# Designing a minibinder against an OmpR/PhoB-type domain

The target is an OmpR/PhoB-type domain-containing protein from Alphaproteobacteria.

Target sequence: MILDPDRHLCKWKEQVVKLTVTEFLMIKALILRPGHVKSRDQLMDAAYGESVFLDDRTIDSHIKRLRRKFRVIDPDFDQIETLYGIGYRYGND

Starting binder sequence: DKEEALEYIIKQMKLLNFQFQDLLQNYLEDLGEEDSEEDEEHFKEQAQIFFENAEIYIYYYNILLQ

Predicted starting complex, target first:
């Protein structure tokens, strides 16, 4: 996966994945330390910063949408892992 | 100062609006899926919180304009 924050650009397998600002910030937080678990609270902080009015169920919806967007390009995309009761993790590498 | 307070209120209302748009988009994209009744209830709960916060900021905004 390629992220370029200065250009708000995400690529998977040489194809552009169009992400919202929220989606981009979440995937950026996940790939910063591949293999490290991010809780829903950590992802909320990454996406929305200091003034959060939504509850953490919103994170689950964004993860579902992220997976769907990547799977349009790569149906076997499995890089975002759910750790039930803990949070989410990027990468098996 | 009054101008700083107004700028803060406007900033908070913009953040509320941004987060509500994410909530609404998630709800609309999930319509017709298995958990749509639970999604509707979650949306209603979160929308109520949004309107309550917006009402508070509108109240203070109007006070500062007096």
């Amino acid at each position: 996966m390629i992220l370029d924050p200065d250009r708000h650009l995400c690529k998977w397998k040489e194809q552009v994945v169009k992400l919202t600002v929220t989606e981009f910030l979440m995937i950026k937080a996940l790939i910063l330390r591949p293999g490290h678990v991010k809780s829903r609270d950590q992802l909320m902080d990454a996406a929305y910063g200091e003034s959060v009015f939504l509850d953490d169920r919103t994170i689950d919806s964004h993860i579902k949408r992220l997976r769907r967007k990547f799977r349009v390009i790569d149906p076997d995309f499995d890089q975002i892992e759910t750790l039930y009761g803990i949070g989410y993790r990027y990468g098996n590498d | 100062d009054k101008e700083e307070a107004l700028e803060y209120i406007i900033k908070q209302m913009k953040l509320l609006n941004f987060q509500f748009q994410d909530l609404l988009q998630n709800y609309l994209e999930d319509l017709g899926e298995e958990d749509s009744e639970e999604d509707e209830e979650h949306f209603k709960e979160q929308a109520q919180i949004f309107f309550e916060n917006a009402e508070i900021y509108i109240y203070y905004y109007n006070i500062l304009l007096q």

Every structure and every outcome described here is a model's prediction; none has been measured in an experiment.

## D22Q and Q46H

The first variant carries two substitutions in the binder: D22Q in helix 1, which swaps an acid for its neutral, slightly longer relative, and Q46H in helix 2, which swaps an amide for an imidazole. The starting design has no reliably predicted placement on the target, so what Asp22 and Gln46 touch is unknown. The predicted change in binding is a decrease, and the starting design remains the best design so far. The variant's placement is equally uncertain, so the contacts offer no explanation, and the two effects cannot be separated.

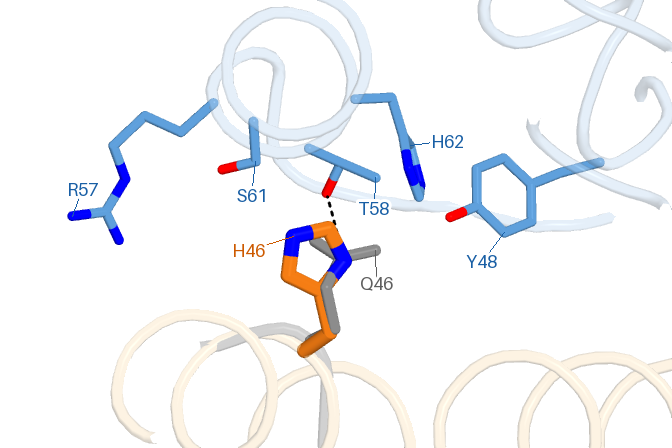
Close-up of Q46H near the target's Tyr48, Arg57, Thr58, Ser61 and His62, with the old side chain in gray, the new one in orange, the target's residues in blue, and the old binder laid onto the new pose. Only one of the repeated predictions is pictured each time, with dashes for its possible hydrogen bonds; some don't hold up in repeat predictions, and the text doesn't count them.

## D39S

This variant makes one substitution in helix 2 of the binder, D39S, trading a negative charge for a small hydroxyl. What Asp39 touches is again unknown. Against the target, the D39S form is predicted to perform about on a par with the best design so far, which stays as it is. No trustworthy contacts emerge for Ser39 either. The simplest inference is that the charge at this position matters little.

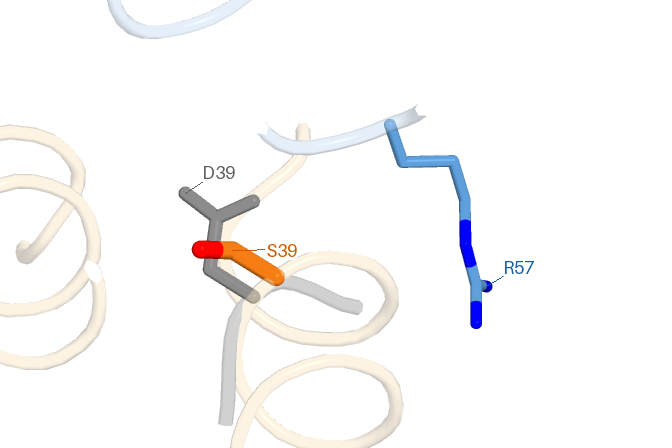
Close-up of D39S with the target's Arg57.

## K11R, L16V and H42Q

Three substitutions come together here. In helix 1, K11R keeps the positive charge and L16V shortens a greasy side chain; in helix 2, H42Q replaces a ring with an amide. The contacts of the three original residues cannot be read. The combination is predicted to weaken affinity for the target, so it is not carried forward. The new contacts are no clearer, and nothing here shows which substitution is responsible.

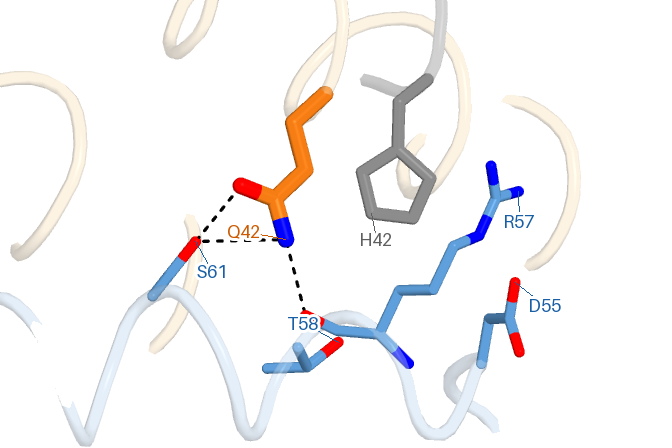
Close-up of H42Q with the target's Asp55, Arg57, Thr58 and Ser61.

## Q19G and D39N

Q19G removes an entire side chain from helix 1, while D39N neutralizes the acid in helix 2. Neither original residue has a dependable set of contacts at this stage. Next to the best design so far, this variant is expected to bind the target worse, and it is dropped. Its contacts are also unresolved. Since D39S is roughly neutral, Q19G is the likelier source of the loss, but a different residue at 39 makes that only a suggestion.

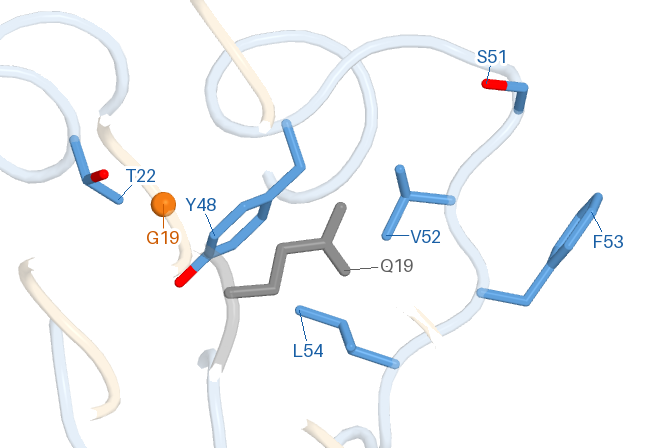
Close-up of Q19G with the target's Thr22, Tyr48, Ser51, Val52, Phe53 and Leu54.

## D39S and Y57F

D39S returns, now joined by Y57F near the end of helix 2, which removes a hydroxyl from an aromatic ring. The starting contacts of both residues remain unknown. The predicted change in binding is an increase, and this variant becomes the best design so far. The interface can now be read: Phe57 lies against the target's Phe53, while Ser39 has no lasting contact. Because D39S alone is about neutral, the gain probably owes more to Y57F, whose less polar ring should suit an aromatic neighbor.

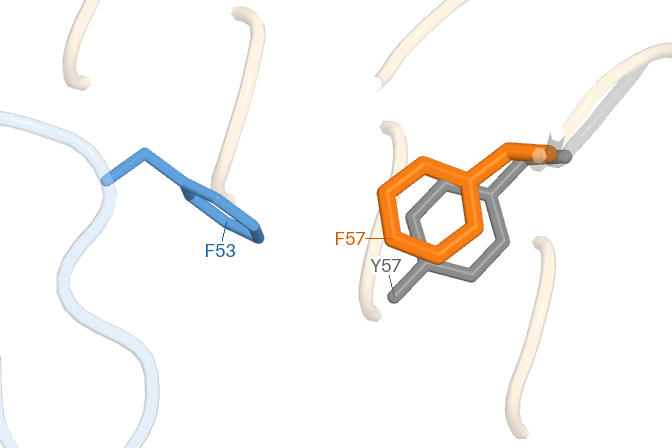
Close-up of Y57F with the target's Phe53.

## F18N, D22Q and E29S

All three substitutions fall in helix 1. Phe18 sits against the target's Tyr48; Asp22 hydrogen-bonds to Thr22 and Tyr48 and also touches His62; Glu29 forms a salt bridge with Arg65. F18N makes an aromatic residue polar, D22Q removes a charge, and E29S removes another while shortening the side chain. Against the target, this variant is predicted to perform far worse than the best design so far, which is kept. No reliable placement remains. Losing an aromatic contact and two negative charges together plausibly explains the size of the drop, though not how it divides among them.

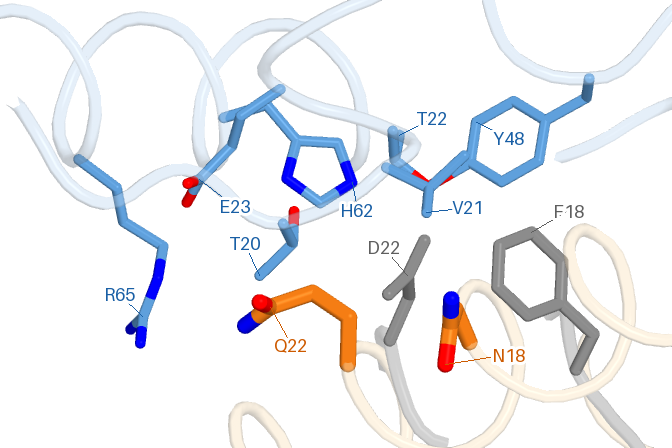
Close-up of D22Q and F18N with the target's Thr20, Val21, Thr22, Glu23, Tyr48, His62 and Arg65.

## N26G and I49V

In helix 1, Asn26 rests on the target's Ser61 and hydrogen-bonds to Arg65; N26G strips that side chain away. In helix 2, Ile49 only grazes Phe53, and I49V trims it slightly. The pair is predicted to improve affinity for the target, and it becomes the best design so far. Gly26 still reaches Arg65, now through its backbone, and Val49 grazes Phe53 as before. Nearby, Asp22 gains a hydrogen bond to His62, and the backbone of Glu29 gains one to Arg68. A smaller residue at 26 may let helix 1 sit more favorably, but I49V is not tested separately.

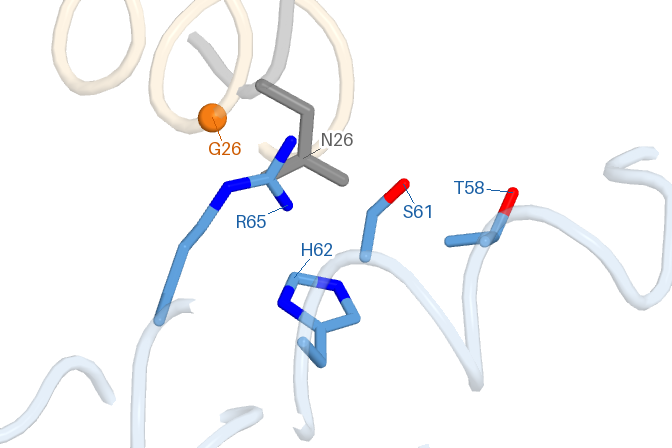
Close-up of N26G with the target's Thr58, Ser61, His62 and Arg65.

## N53P

Asn53, in helix 2 of the binder, lies against the target's Phe53. N53P puts a rigid ring in its place. Next to the best design so far, the N53P variant is predicted to bind the target worse, so it is set aside. Pro53 still touches Phe53, so the listed contacts do not account for the loss. A likely reason is that proline fits poorly within a helix.

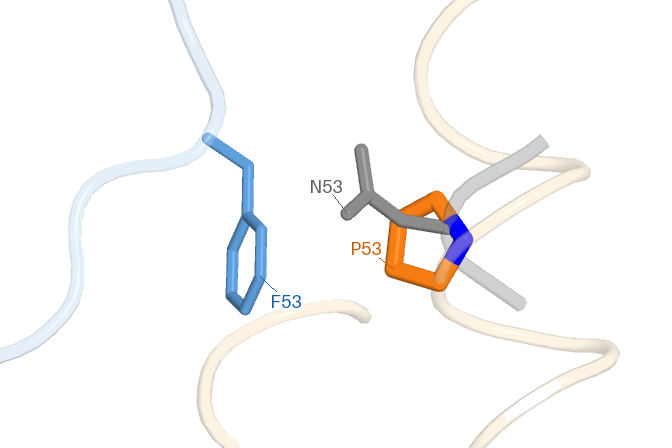
Close-up of N53P with the target's Phe53.

## L15H, D30Y and E33L

Leu15, in helix 1, lightly touches the target's Ser51 and Phe53. Asp30, near the end of the same helix, forms salt bridges with Lys64, Arg65 and Arg68, and Glu33, in the loop, leans on Arg68. The substitutions are L15H, D30Y and E33L. The predicted change in binding is a large decrease, and the best design so far stands. The variant has no dependable placement. Replacing two acids with uncharged residues beside a strongly basic patch is a reasonable explanation, although L15H may contribute.

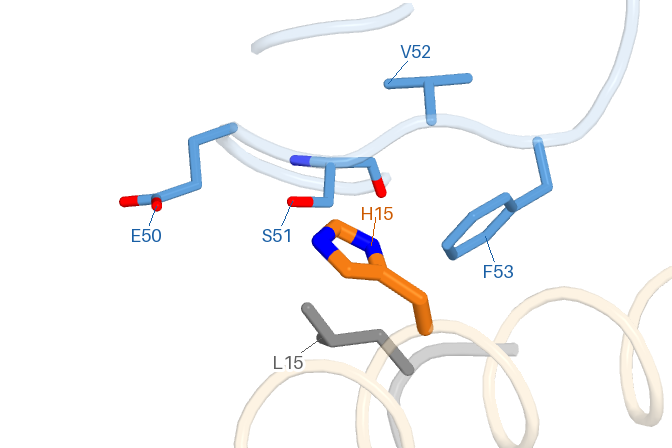
Close-up of L15H with the target's Glu50, Ser51, Val52 and Phe53, the variant laid onto the earlier design's pose.

## L16F

Leu16 in helix 1 of the binder sits against the target's Phe53, and L16F exchanges it for a larger aromatic residue. Against the target, the L16F form is predicted to perform worse than the best design so far, which is retained. Phe16 keeps the contact with Phe53, but the binder's Asn53 loses its own. The bulkier ring may be crowding out a neighbor at a surface they share.

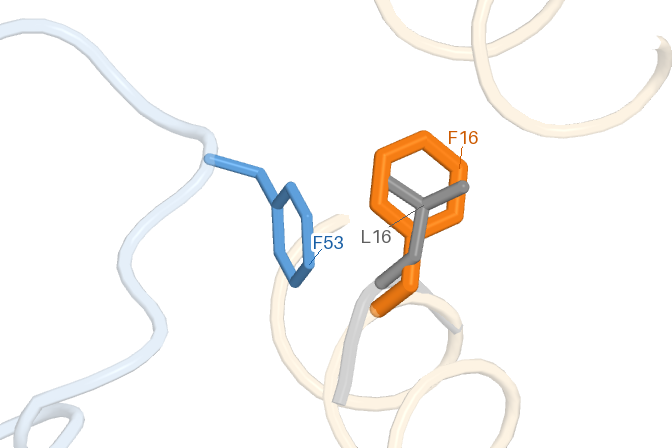
Close-up of L16F with the target's Phe53.

## F50L

Phe50 is in helix 2 and makes no lasting contact with the target. F50L keeps the position greasy but makes it smaller and non-aromatic. The substitution is predicted to improve affinity for the target, giving a new best design so far. Leu50 now rests on the target's Phe53 and Leu54, and Gln25, over in helix 1, gains contact with Thr20. The likely reason is size: leucine seems to fit against this greasy pair where phenylalanine does not.

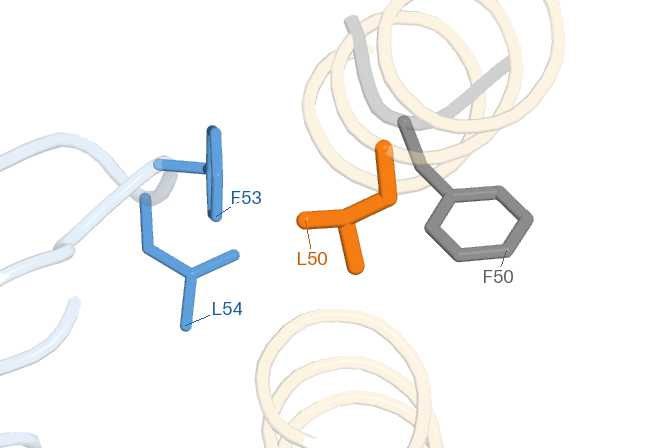
Close-up of F50L with the target's Phe53 and Leu54.

## L15S, E33T and S36A

Leu15 in helix 1 lightly touches the target's Tyr48 and Ser51, Glu33 in the loop lies along Arg68, and Ser36 at the start of helix 2 has no lasting contact. The substitutions are L15S, E33T and S36A. Next to the best design so far, this variant is predicted to bind the target better, and it is carried forward. Ser15 hydrogen-bonds to the backbone of Ser51, Thr33 still touches Arg68, and Ala36 touches nothing steadily. Gln19 also gains a hydrogen bond to the backbone of Leu54, and Asp35 a salt bridge with Arg68. These added polar contacts may explain the gain, but the three substitutions are not separated.

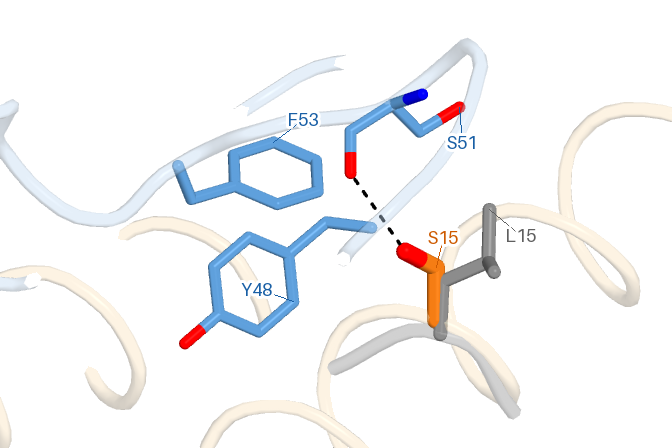
Close-up of L15S with the target's Tyr48, Ser51 and Phe53.

## E38K

Glu38, in helix 2, forms a salt bridge with the target's Lys64. E38K reverses its charge. The predicted change in binding is essentially none, and the best design so far is left as it is. Lys38 has no lasting contact, while the neighboring Asp35 comes to rest on Lys64. The acid at 38 therefore seems dispensable, perhaps because Asp35 still supplies negative charge nearby.

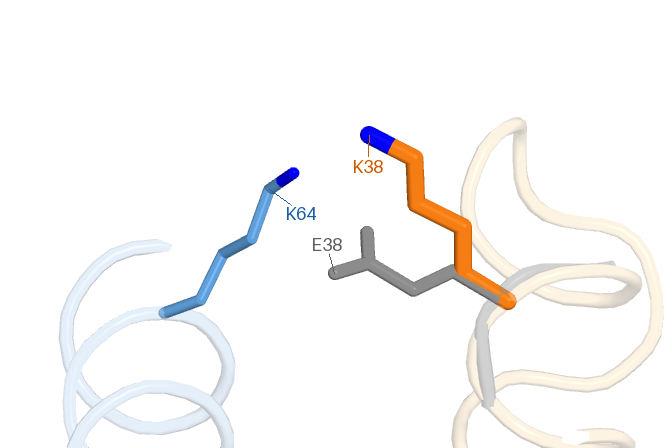
Close-up of E38K with the target's Lys64.

## D22Y, Q25M and E38L

Asp22 hydrogen-bonds to the target's Thr22, Tyr48 and His62, Gln25 rests on Thr20, and Glu38 pairs with Lys64. This variant replaces all three with bulkier or greasier side chains: D22Y and Q25M in helix 1, and E38L in helix 2. Against the target, it is predicted to perform far worse than the best design so far, which remains in place. Its placement can no longer be trusted. Loss of the small, charged Asp22 from a polar pocket of contacts is a plausible cause, but the other two changes cannot be excluded.

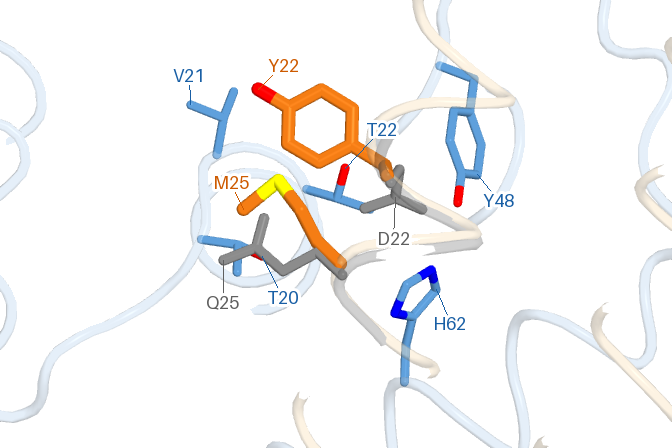
Close-up of D22Y and Q25M with the target's Thr20, Val21, Thr22, Tyr48 and His62.

## Q12Y, N53W and F57N

Gln12 in helix 1 hydrogen-bonds to the target's Ser51, while Asn53 and Phe57 in helix 2 both lie against Phe53. The substitutions are Q12Y, N53W and F57N. Together they are predicted to weaken affinity for the target, and the best design so far is unchanged. Tyr12 touches Ser51 without the hydrogen bond, Trp53 still meets Phe53, and Asn57 has no steady contact. Putting a polar amide where an aromatic ring met Phe53 may be part of the cost; the shares of the other two are unknown.

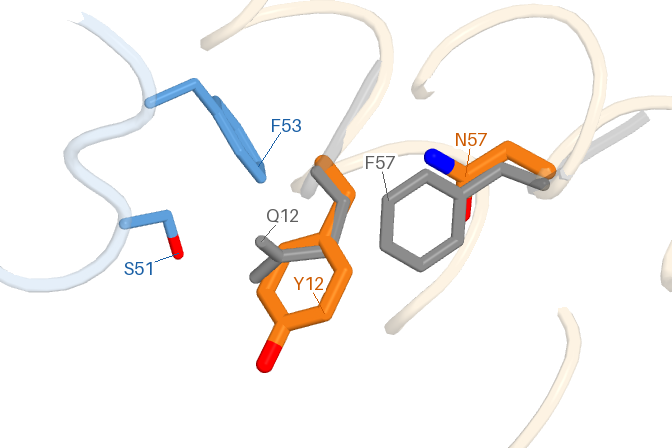
Close-up of Q12Y and F57N with the target's Ser51 and Phe53.

## Q25H

Gln25, in helix 1, rests on the target's Thr20. Q25H substitutes an imidazole ring for the amide. Next to the best design so far, the Q25H variant is predicted to bind the target about equally well, so it does not replace it. His25 keeps the same contact with Thr20, which fits the flat result: either polar side chain appears to serve.

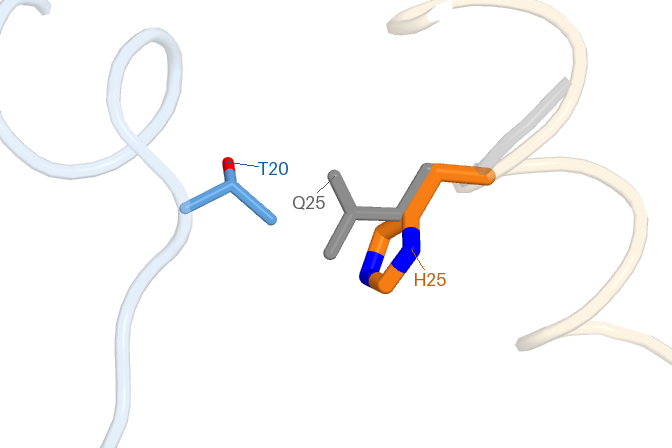
Close-up of Q25H with the target's Thr20.

## L23A and L50H

Leu23 in helix 1 rests on the target's Leu54, and Leu50 in helix 2 covers both Phe53 and Leu54. L23A cuts the first side chain short, and L50H makes the second polar. The predicted change in binding is a decrease, and the variant is not kept. Ala23 only brushes Leu54, and His50 has no steady contact. Gln46 also gives up its hydrogen bonds at Asp55 for one to Thr58. The loss of greasy surface against Phe53 and Leu54 probably matters, with the two substitutions sharing the blame in unknown proportion.

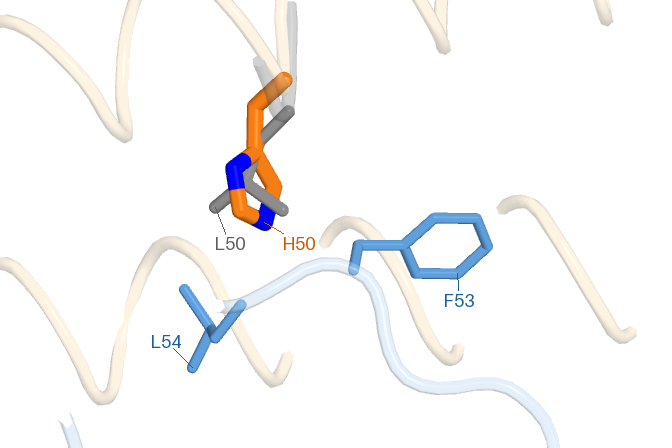
Close-up of L50H with the target's Phe53 and Leu54.

## The final design

The overall best is the variant that introduced L15S, E33T and S36A, which also carries D39S, Y57F, N26G, I49V and F50L from earlier rounds. It is predicted to bind far better than the starting design, and its modelled interface is well defined.

Final binder sequence: DKEEALEYIIKQMKSLNFQFQDLLQGYLEDLGTEDAEESEEHFKEQAQVLFENAEIFIYYYNILLQ

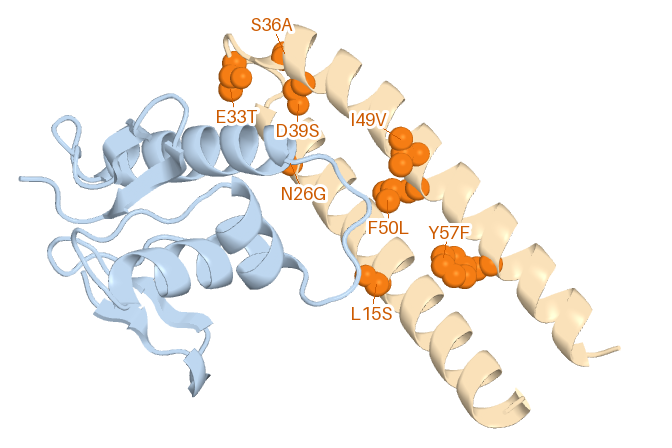
The whole final complex, with the target in pale blue, the binder in pale orange, and the side chains that differ from the start shown as orange spheres.

## What this target wants from a binder

The predictions favor a greasy patch on the binder facing the target's Phe53 and Leu54. Leucine suits positions 16, 23 and 50, and phenylalanine suits 57. Size matters as well as greasiness: phenylalanine is disfavored at both 16 and 50. At 53, asparagine is the safer choice, since proline is predicted to hurt and tryptophan appears only in a losing combination.

Beside that patch, the predictions favor polar side chains that can hydrogen-bond: Gln12 and Ser15 toward Ser51, Gln19 toward the backbone of the Ser51 to Leu54 stretch, and Gln46 toward Asp55. Asp22 bonds with Thr22, Tyr48 and His62, and every variant that replaces it is predicted to be worse, though always alongside other changes. Phe18 adds an aromatic contact with Tyr48.

The target's basic residues, Lys64, Arg65, Arg68 and Lys69, call for acids, chiefly Glu29, Asp30 and Asp35. Losing acids at 29 or 30 coincides with large predicted drops, again in combinations. Not every acid is essential: E38K and D39S are each about neutral, and threonine at 33 is part of a winning set. Glycine at 26 and either glutamine or histidine at 25 also look acceptable. What to avoid is polar or oversized residues against Phe53, and the removal of several charged contacts at once.